# A walk through side-chain swaps in a nanobody against CheY

The target is the chemotaxis protein CheY from *Prochlorothrix hollandica*.

Target sequence: MTQTILVVDDQSHIRFLLEKVLEPLRREGVLVVTAVNGFDALKLAEILRPQLIFLDILLPKLDGFEVCRRIKQEQEMTDTYVAFVTAKGEEGDVEEGLAVGGDRYITKPFDPDAILKLALEVLHLSLSPMPEPPF

Starting nanobody, numbered sequentially rather than by an antibody scheme: EVKLVESGGGLVQPGGSLRLSCAASGSLSSFLLMGWYRQTPGKQRDLVADIISNGETYYGDSVKGRFTISRDNTKNTVYLQMNSLKPEDTAVYYCYGMMVRGPAYWGQGTQVTVSS

Co-folded model of the target and the binder:
């Protein structure tokens, strides 16, 4: 069974960065798919039923809070982990993210290692340790 | 350890220009993304500009058209050319960078003050 990560952000440099950070998972057979707005994110979530979504809140057409609410509450995707990745970092924003069913809240700029670690944990995968340098 | 060192900050009159530099002590080619955030007291950090490894750039709305980010891989340096400076550009400017692995890297910050 192919596991899928959906990356949702309207900023091309963020999508580029996240795809690069997640590239080791593609070598493990994970499908990494991107969307640039909230409506496309919902369509892809329904079709692909991803295990993990990295979701910006500030999206055109349909914001990330509403995307998460529809995924979690209307589409009943109980196996989909939603991690917000966003510039909105105030306490009220985090509380709203949890209220709509978000599973994690990450503010930009993010830590690349934390993104990869979360993805491995959610997908129940591990990578080979990096080789130690020659002595 | 990789270190990022900013330079070029200072005091400038409104309408003036400054050029910030950020030198990496390691290999610049290892960074997927480099750029600047800025912070004024009591506010969250704002993205100013960044440049990714393929050369694409992104600018915050408040600086678009006035600031230019560039990268010189041979000197392990990223530059921020700031033109038409305004008092609201007054802030501490932090260089940052991200690699495929490891933490995000930050400089210590350099003060830019735009005042008559």
């Amino acid at each position: 069974m192919t596991q899928t990560i959906l990356v949702v952000d309207d900023q091309s440099h963020i999508r580029f960065l996240l795809e690069k950070v997640l590239e080791p998972l593609r070598r493990e057979g994970v499908l990494v798919v991107t969307a640039v707005n909230g409506f496309d994110a919902l369509k892809l979530a329904e079709i692909l039923r991803p295990q993990l979504i990295f979701l910006d809140i500030l999206l055109p057409k349909l914001d990330g809070f509403e995307v998460c609410r529809r995924i979690k509450q209307e589409q009943e995707m109980t196996d989909t982990y939603v991690a917000f990745v966003t510039a909105k970092g105030e306490e009220g924003d985090v509380e709203e993210g949890l209220a709509v069913g978000g599973d994690r809240y990450i503010t930009k700029p993010f830590d690349p290692d934390a993104i990869l670690k979360l993805a491995l944990e959610v997908l129940h995968l591990s990578l080979s340790p990096m080789p130690e340098p020659p002595f | 350890e990789v270190k990022l060192v900013e330079s070029g900050g200072g005091l400038v009159q409104p309408g003036g220009s400054l050029r910030l530099s950020c030198a990496a002590s390691g290999s610049l080619s290892s960074f997927l993304l480099m750029g600047w955030y800025r912070q004024t007291p009591g506010k969250q950090r704002d993205l100013v500009a960044d440049i990714i490894s393929n050369g694409e750039t992104y600018y915050g709305d408040s600086v678009k058209g006035r600031f230019t980010i560039s990268r010189d891989n041979t000197k392990n340096t990223v530059y921020l050319q700031m033109n038409s400076l305004k008092p609201e550009d007054t802030a501490v400017y932090y260089c940052y960078g991200m690699m495929v692995r490891g933490p995000a890297y930050w400089g210590q910050g350099t003060q830019v003050t735009v005042s008559s």

Every structure and binding outcome here comes from computed predictions, not measurements.

## Trial 1: D50N

The binder's D50, in CDR2, hydrogen-bonds to the target's H13 and packs against it. The computed result for D50N is weaker binding, and the variant has no reliable pose. Asparagine is about the same size as aspartate but neutral, which suggests that the histidine prefers a charged carboxylate partner.

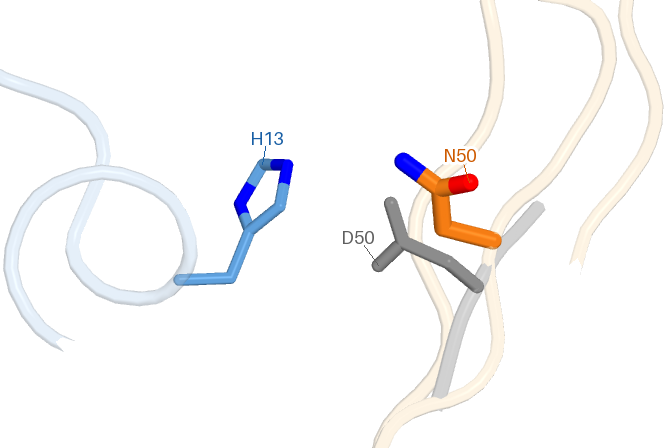
D50N beside the target's H13, with the old side chain gray, the new one orange and target residues blue. Throughout, dashed lines are the polar contacts of just the one model drawn; the text goes by what most predictions agree on, which may be fewer bonds.

## Trial 2: V100W

The binder's V100, in CDR3, only grazes the target's K20, V21 and P112. With V100W, the binder is predicted to bind about as tightly as before. The tryptophan hydrogen-bonds to the target's K20 backbone and packs on P24 and P133, while the binder's L33 gains contact with the target's H13. Extra contacts need not bring a net gain, and the starting sequence remains the working design.

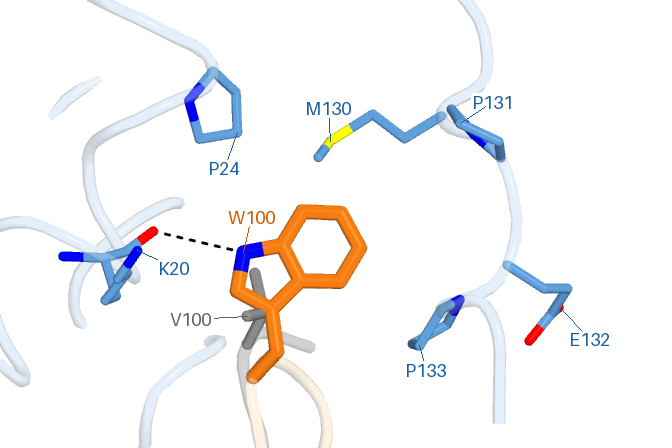
V100W with the target's K20, P24 and M130 through P133.

## Trial 3: D50S and Y96R

This pair replaces the binder's D50, partner of the target's H13, and Y96 in CDR3, which brushes the target's P109. The variant's predicted affinity is lower than the working design's, and its placement is uncertain. Losing the carboxylate could suffice, as in trial 1, but the arginine's effect cannot be separated out.

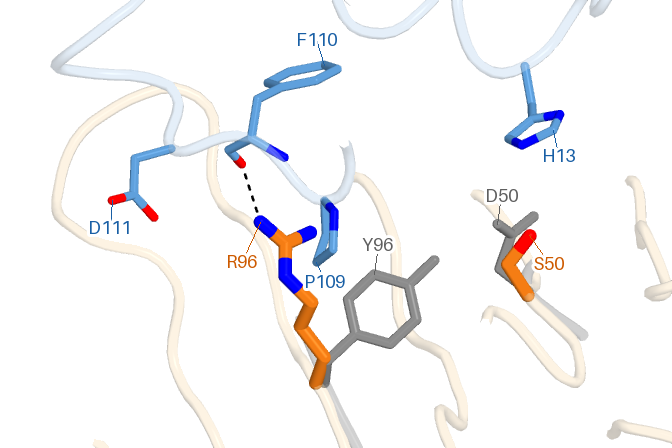
D50S and Y96R with the target's H13, P109, F110 and D111.

## Trial 4: L33K and S53G

The binder's L33, in CDR1, packs on the target's L17, and S53, in CDR2, lightly touches the target's F16. With both swaps introduced, the computed verdict is impaired binding. No dependable pose emerges. Lysine brings a charge to a greasy contact and glycine may loosen the loop, so either could be responsible.

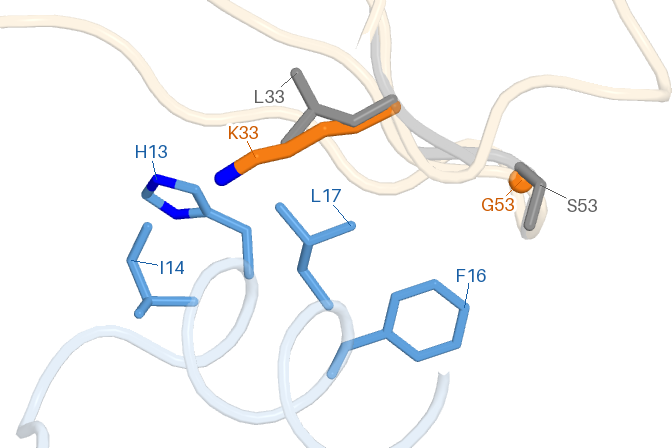
L33K and S53G laid onto the earlier pose, near the target's H13, I14, F16 and L17.

## Trial 5: M98L

The binder's M98, in CDR3, nestles among the target's L17, P109, F110 and P112, a hydrophobic patch where helices and a loop meet. In the M98L variant, the modelled interaction is weakened, and the binder cannot be placed with confidence. Leucine is also hydrophobic, but its branched shape may fit less well than methionine's flexible chain.

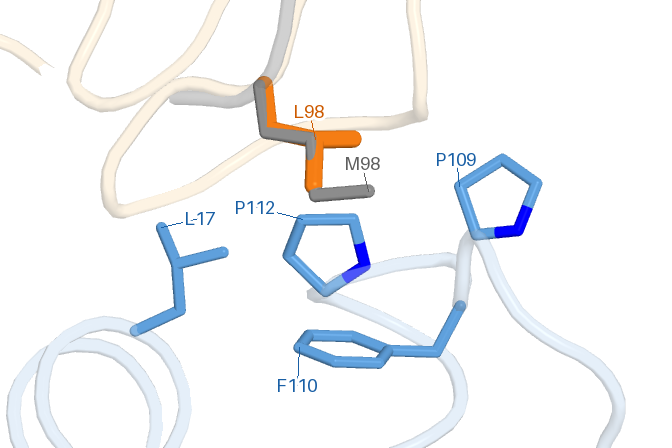
M98L among the target's L17, P109, F110 and P112.

## Trial 6: M98W

The same methionine, resting on the target's L17, P109, F110 and P112, now becomes tryptophan. Adding M98W is predicted to make binding weaker, again without a trustworthy pose. A rigid double ring may be too bulky here. Together with leucine, it suggests that shape matters as well as hydrophobicity.

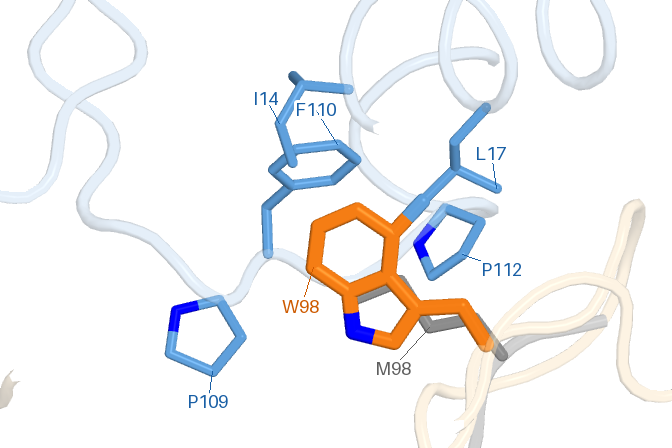
M98W among the target's I14, L17, P109, F110 and P112.

## Trial 7: Y58I

The binder's Y58, in CDR2, hydrogen-bonds to the target's Q11 and packs on Q11 and H13. For Y58I, the computation gives weaker binding and no settled pose. Isoleucine lacks both the hydroxyl and the flat ring, and either may matter on this polar surface.

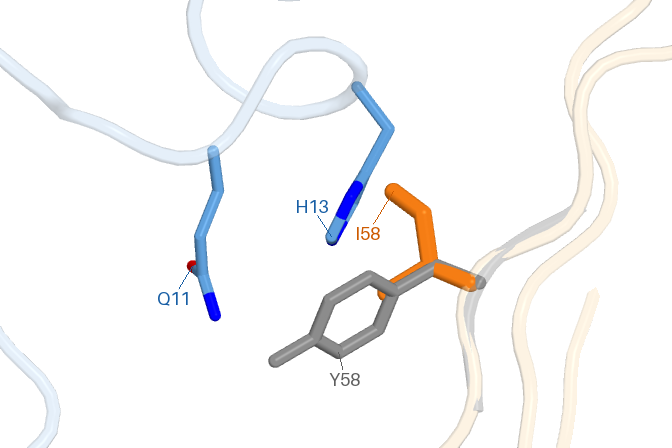
Y58I laid onto the earlier pose, beside the target's Q11 and H13.

## Trial 8: D50L and I52F

In the binder's CDR2, D50 bonds to the target's H13, and I52 packs on the target's F16. With D50L and I52F, the binder is expected to bind less tightly, and its position is unresolved. Leucine's side chain cannot hydrogen-bond, so this fits the other losses at position 50 and says little about phenylalanine at 52.

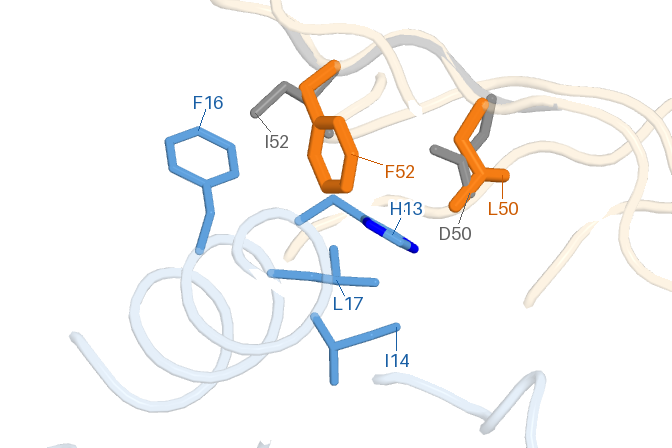
D50L and I52F laid onto the earlier pose, near the target's H13, I14, F16 and L17.

## Trial 9: V100A

The binder's V100, which skims the target's K20, V21 and P112, shrinks to alanine. The variant's predicted affinity is higher, and V100A enters the working design. Alanine skims the same residues, so the contacts do not explain the gain. Since tryptophan was tolerated, simple crowding is an unconvincing explanation too.

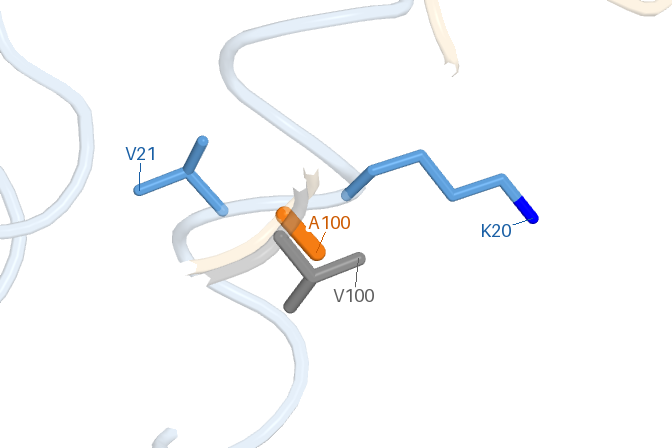
V100A near the target's K20 and V21.

## Trial 10: I52T

In the updated working design, the binder's I52 packs on the target's H13 and F16. If I52T is introduced, the computed verdict is essentially no change, and the swap is set aside. Threonine, branched like isoleucine, keeps that packing. The binder's N54 gains contact with the target's F16, while the binder's Y58 moves its hydrogen bond from the target's S12 to Q11 and packs there. These look like roughly equivalent arrangements.

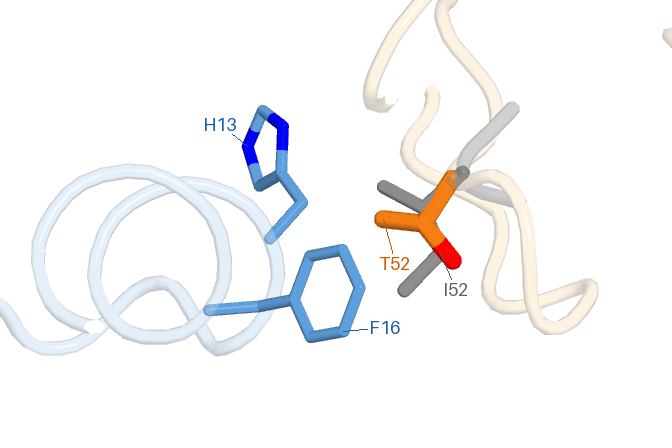
I52T against the target's H13 and F16.

## Trial 11: A104V

The binder's A104, in CDR3, makes only glancing contact with the target's F110, D111 and P112. In the A104V variant, the modelled interaction is greatly strengthened, and the swap joins V100A in the working design. Valine packs on the target's P109, as the binder's Y96 now does too. The added methyl groups probably fill space beside the nonpolar proline ring.

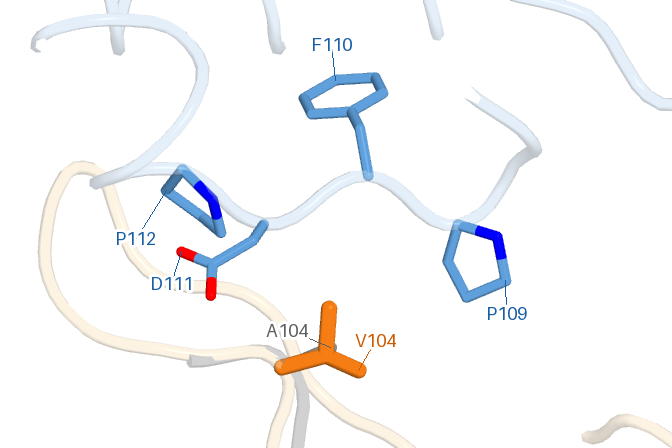
A104V beside the target's P109, F110, D111 and P112.

## Trial 12: G102M

The binder's G102, in CDR3, uses its backbone to hydrogen-bond with the target's D113, including that residue's backbone. Adding G102M should, by prediction, make binding weaker.

The backbone-to-backbone bond survives, and the binder's P103 and V104 gain contacts with the target's D113 and D111, respectively. However, the binder's R101 loses its salt bridge to D113, and V104 leaves the target's P109. Glycine may permit a loop shape that larger residues disturb.

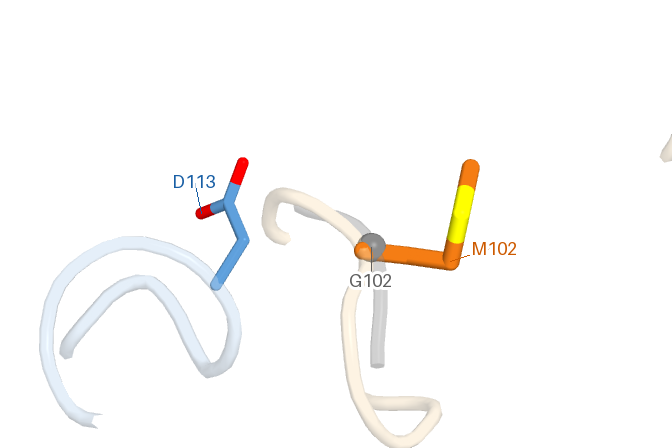
G102M beside the target's D113.

## Trial 13: M34I and I52T

The binder's M34, in CDR1, has no steady target contact, while I52 packs on the target's H13 and F16. The computed result for M34I with I52T is tighter binding, and both enter the working design.

I34 also stays out of steady contact, and T52 keeps the old packing. The binder's E56 gains a hydrogen bond to the target's S12 as Y58 shifts from S12 to Q11, though the binder's G102 loses its backbone-to-backbone bond with the target's D113. I52T alone was neutral, so M34I may help through internal packing. That earlier trial lacked A104V, however, so neither swap can claim the credit.

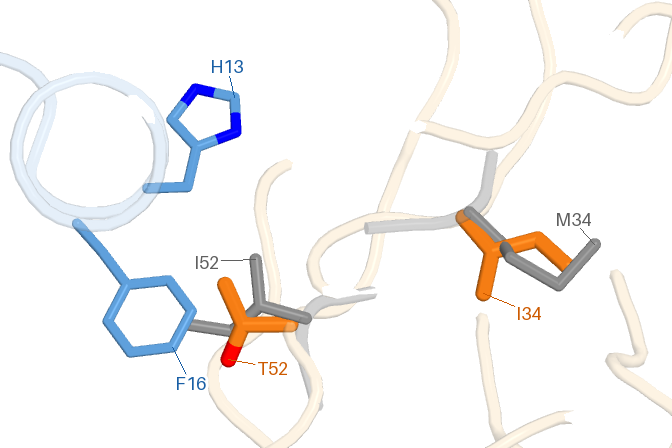
M34I and I52T, with the target's H13 and F16.

## Trial 14: L32F and Y96Q

The binder's L32, in CDR1, packs on the target's helical F16, L17 and K20, while Y96 now only brushes the target's P109. With L32F and Y96Q, the binder is predicted to bind far less tightly.

F32 keeps F16 and K20 but loses L17, which the binder's L33 picks up, and Q96 packs on P109. Hydrogen bonds vanish between the binder's D50 and the target's H13, and between the binder's framework Q44 and the target's G89 backbone. Either swap may have nudged the whole binder out of position.

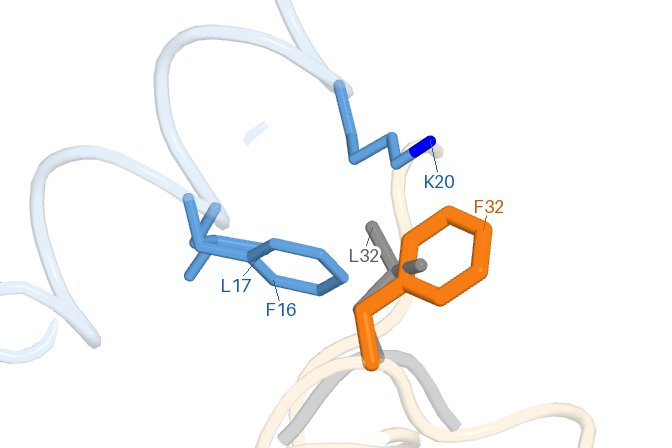
L32F against the target's F16, L17 and K20.

## Trial 15: G102P and V104L

In the binder's CDR3, G102 bonds through its backbone to the target's D113, and V104 packs on the target's P109. The double variant's predicted affinity is much lower, and no convincing pose remains. Proline stiffens the backbone and removes its hydrogen-bond donor, while leucine may overfill valine's space. Their effects are not separated.

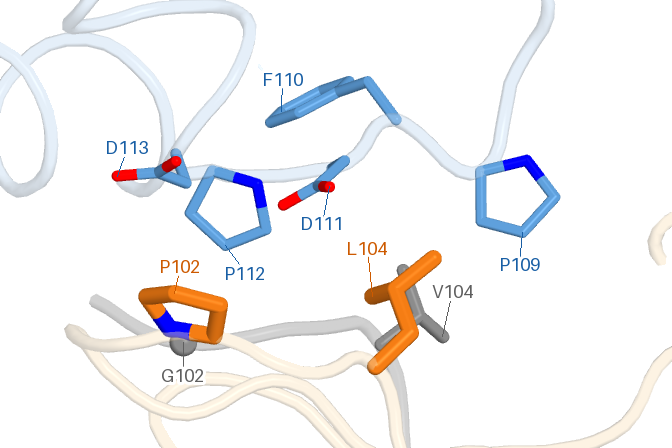
G102P and V104L along the target's P109 through D113.

## Trial 16: M98F and G102R

The binder's M98 fills the patch formed by the target's L17, P109, F110 and P112, and G102 bonds to the target's D113. With M98F and G102R, the computed verdict is severely impaired binding.

F98 touches the same residues, and R102 bonds backbone to backbone with D113 but forms no salt bridge. As with G102M, the binder's P103 and V104 gain contacts while R101 loses its salt bridge. The binder's L33 reaches the target's L17, but L32 loses the target's F16 and Q44 loses its bond to the target's G89. Other single swaps at both positions lowered predicted binding, so both may contribute.

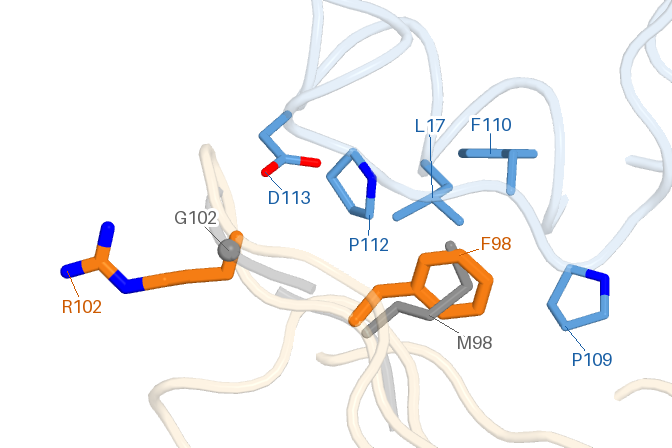
M98F and G102R with the target's L17, P109, F110, P112 and D113.

## What this target wants from a binder

The best design overall is the one from trial 13, carrying M34I, I52T, V100A and A104V. It has a confidently modelled interface and is predicted to bind far more tightly than the start.

Final sequence: EVKLVESGGGLVQPGGSLRLSCAASGSLSSFLLIGWYRQTPGKQRDLVADITSNGETYYGDSVKGRFTISRDNTKNTVYLQMNSLKPEDTAVYYCYGMMARGPVYWGQGTQVTVSS

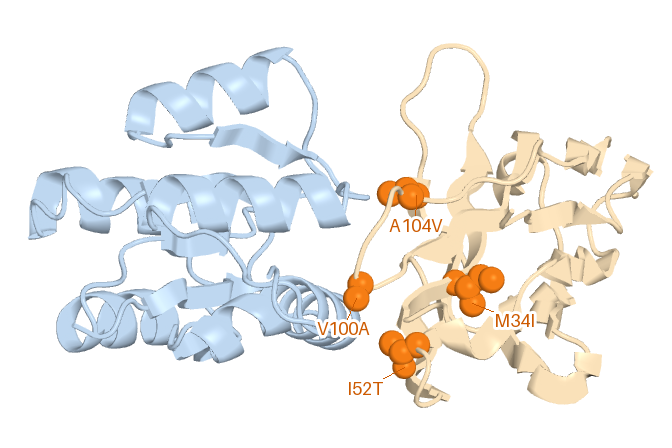
The whole final complex, with the target pale blue, the binder pale orange and the changed side chains as orange spheres.

The predictions favor well-fitted hydrophobic side chains on the target's L17, P109, F110 and P112. On the binder, that means methionine at 98 and valine at 104, with framework Y37 and W106 also covering P109, and L32 lying across the target's F16, L17 and K20.

Around this patch, they favor polar partners: the binder's D50 for the target's H13, and Y58 for Q11. The final model also pairs the binder's E56 with the target's S12, Q44 with the G89 backbone, and R101 with D113, which glycine at 102 seems to support. Binder position 52 accepts isoleucine or threonine against H13 and F16, and alanine is preferred at 100.

The predictions argue against removing the binder's carboxylate at 50, replacing Y58 with an aliphatic residue, reshaping M98 or adding a side chain at 102. They also caution against choosing a swap just because it adds contacts.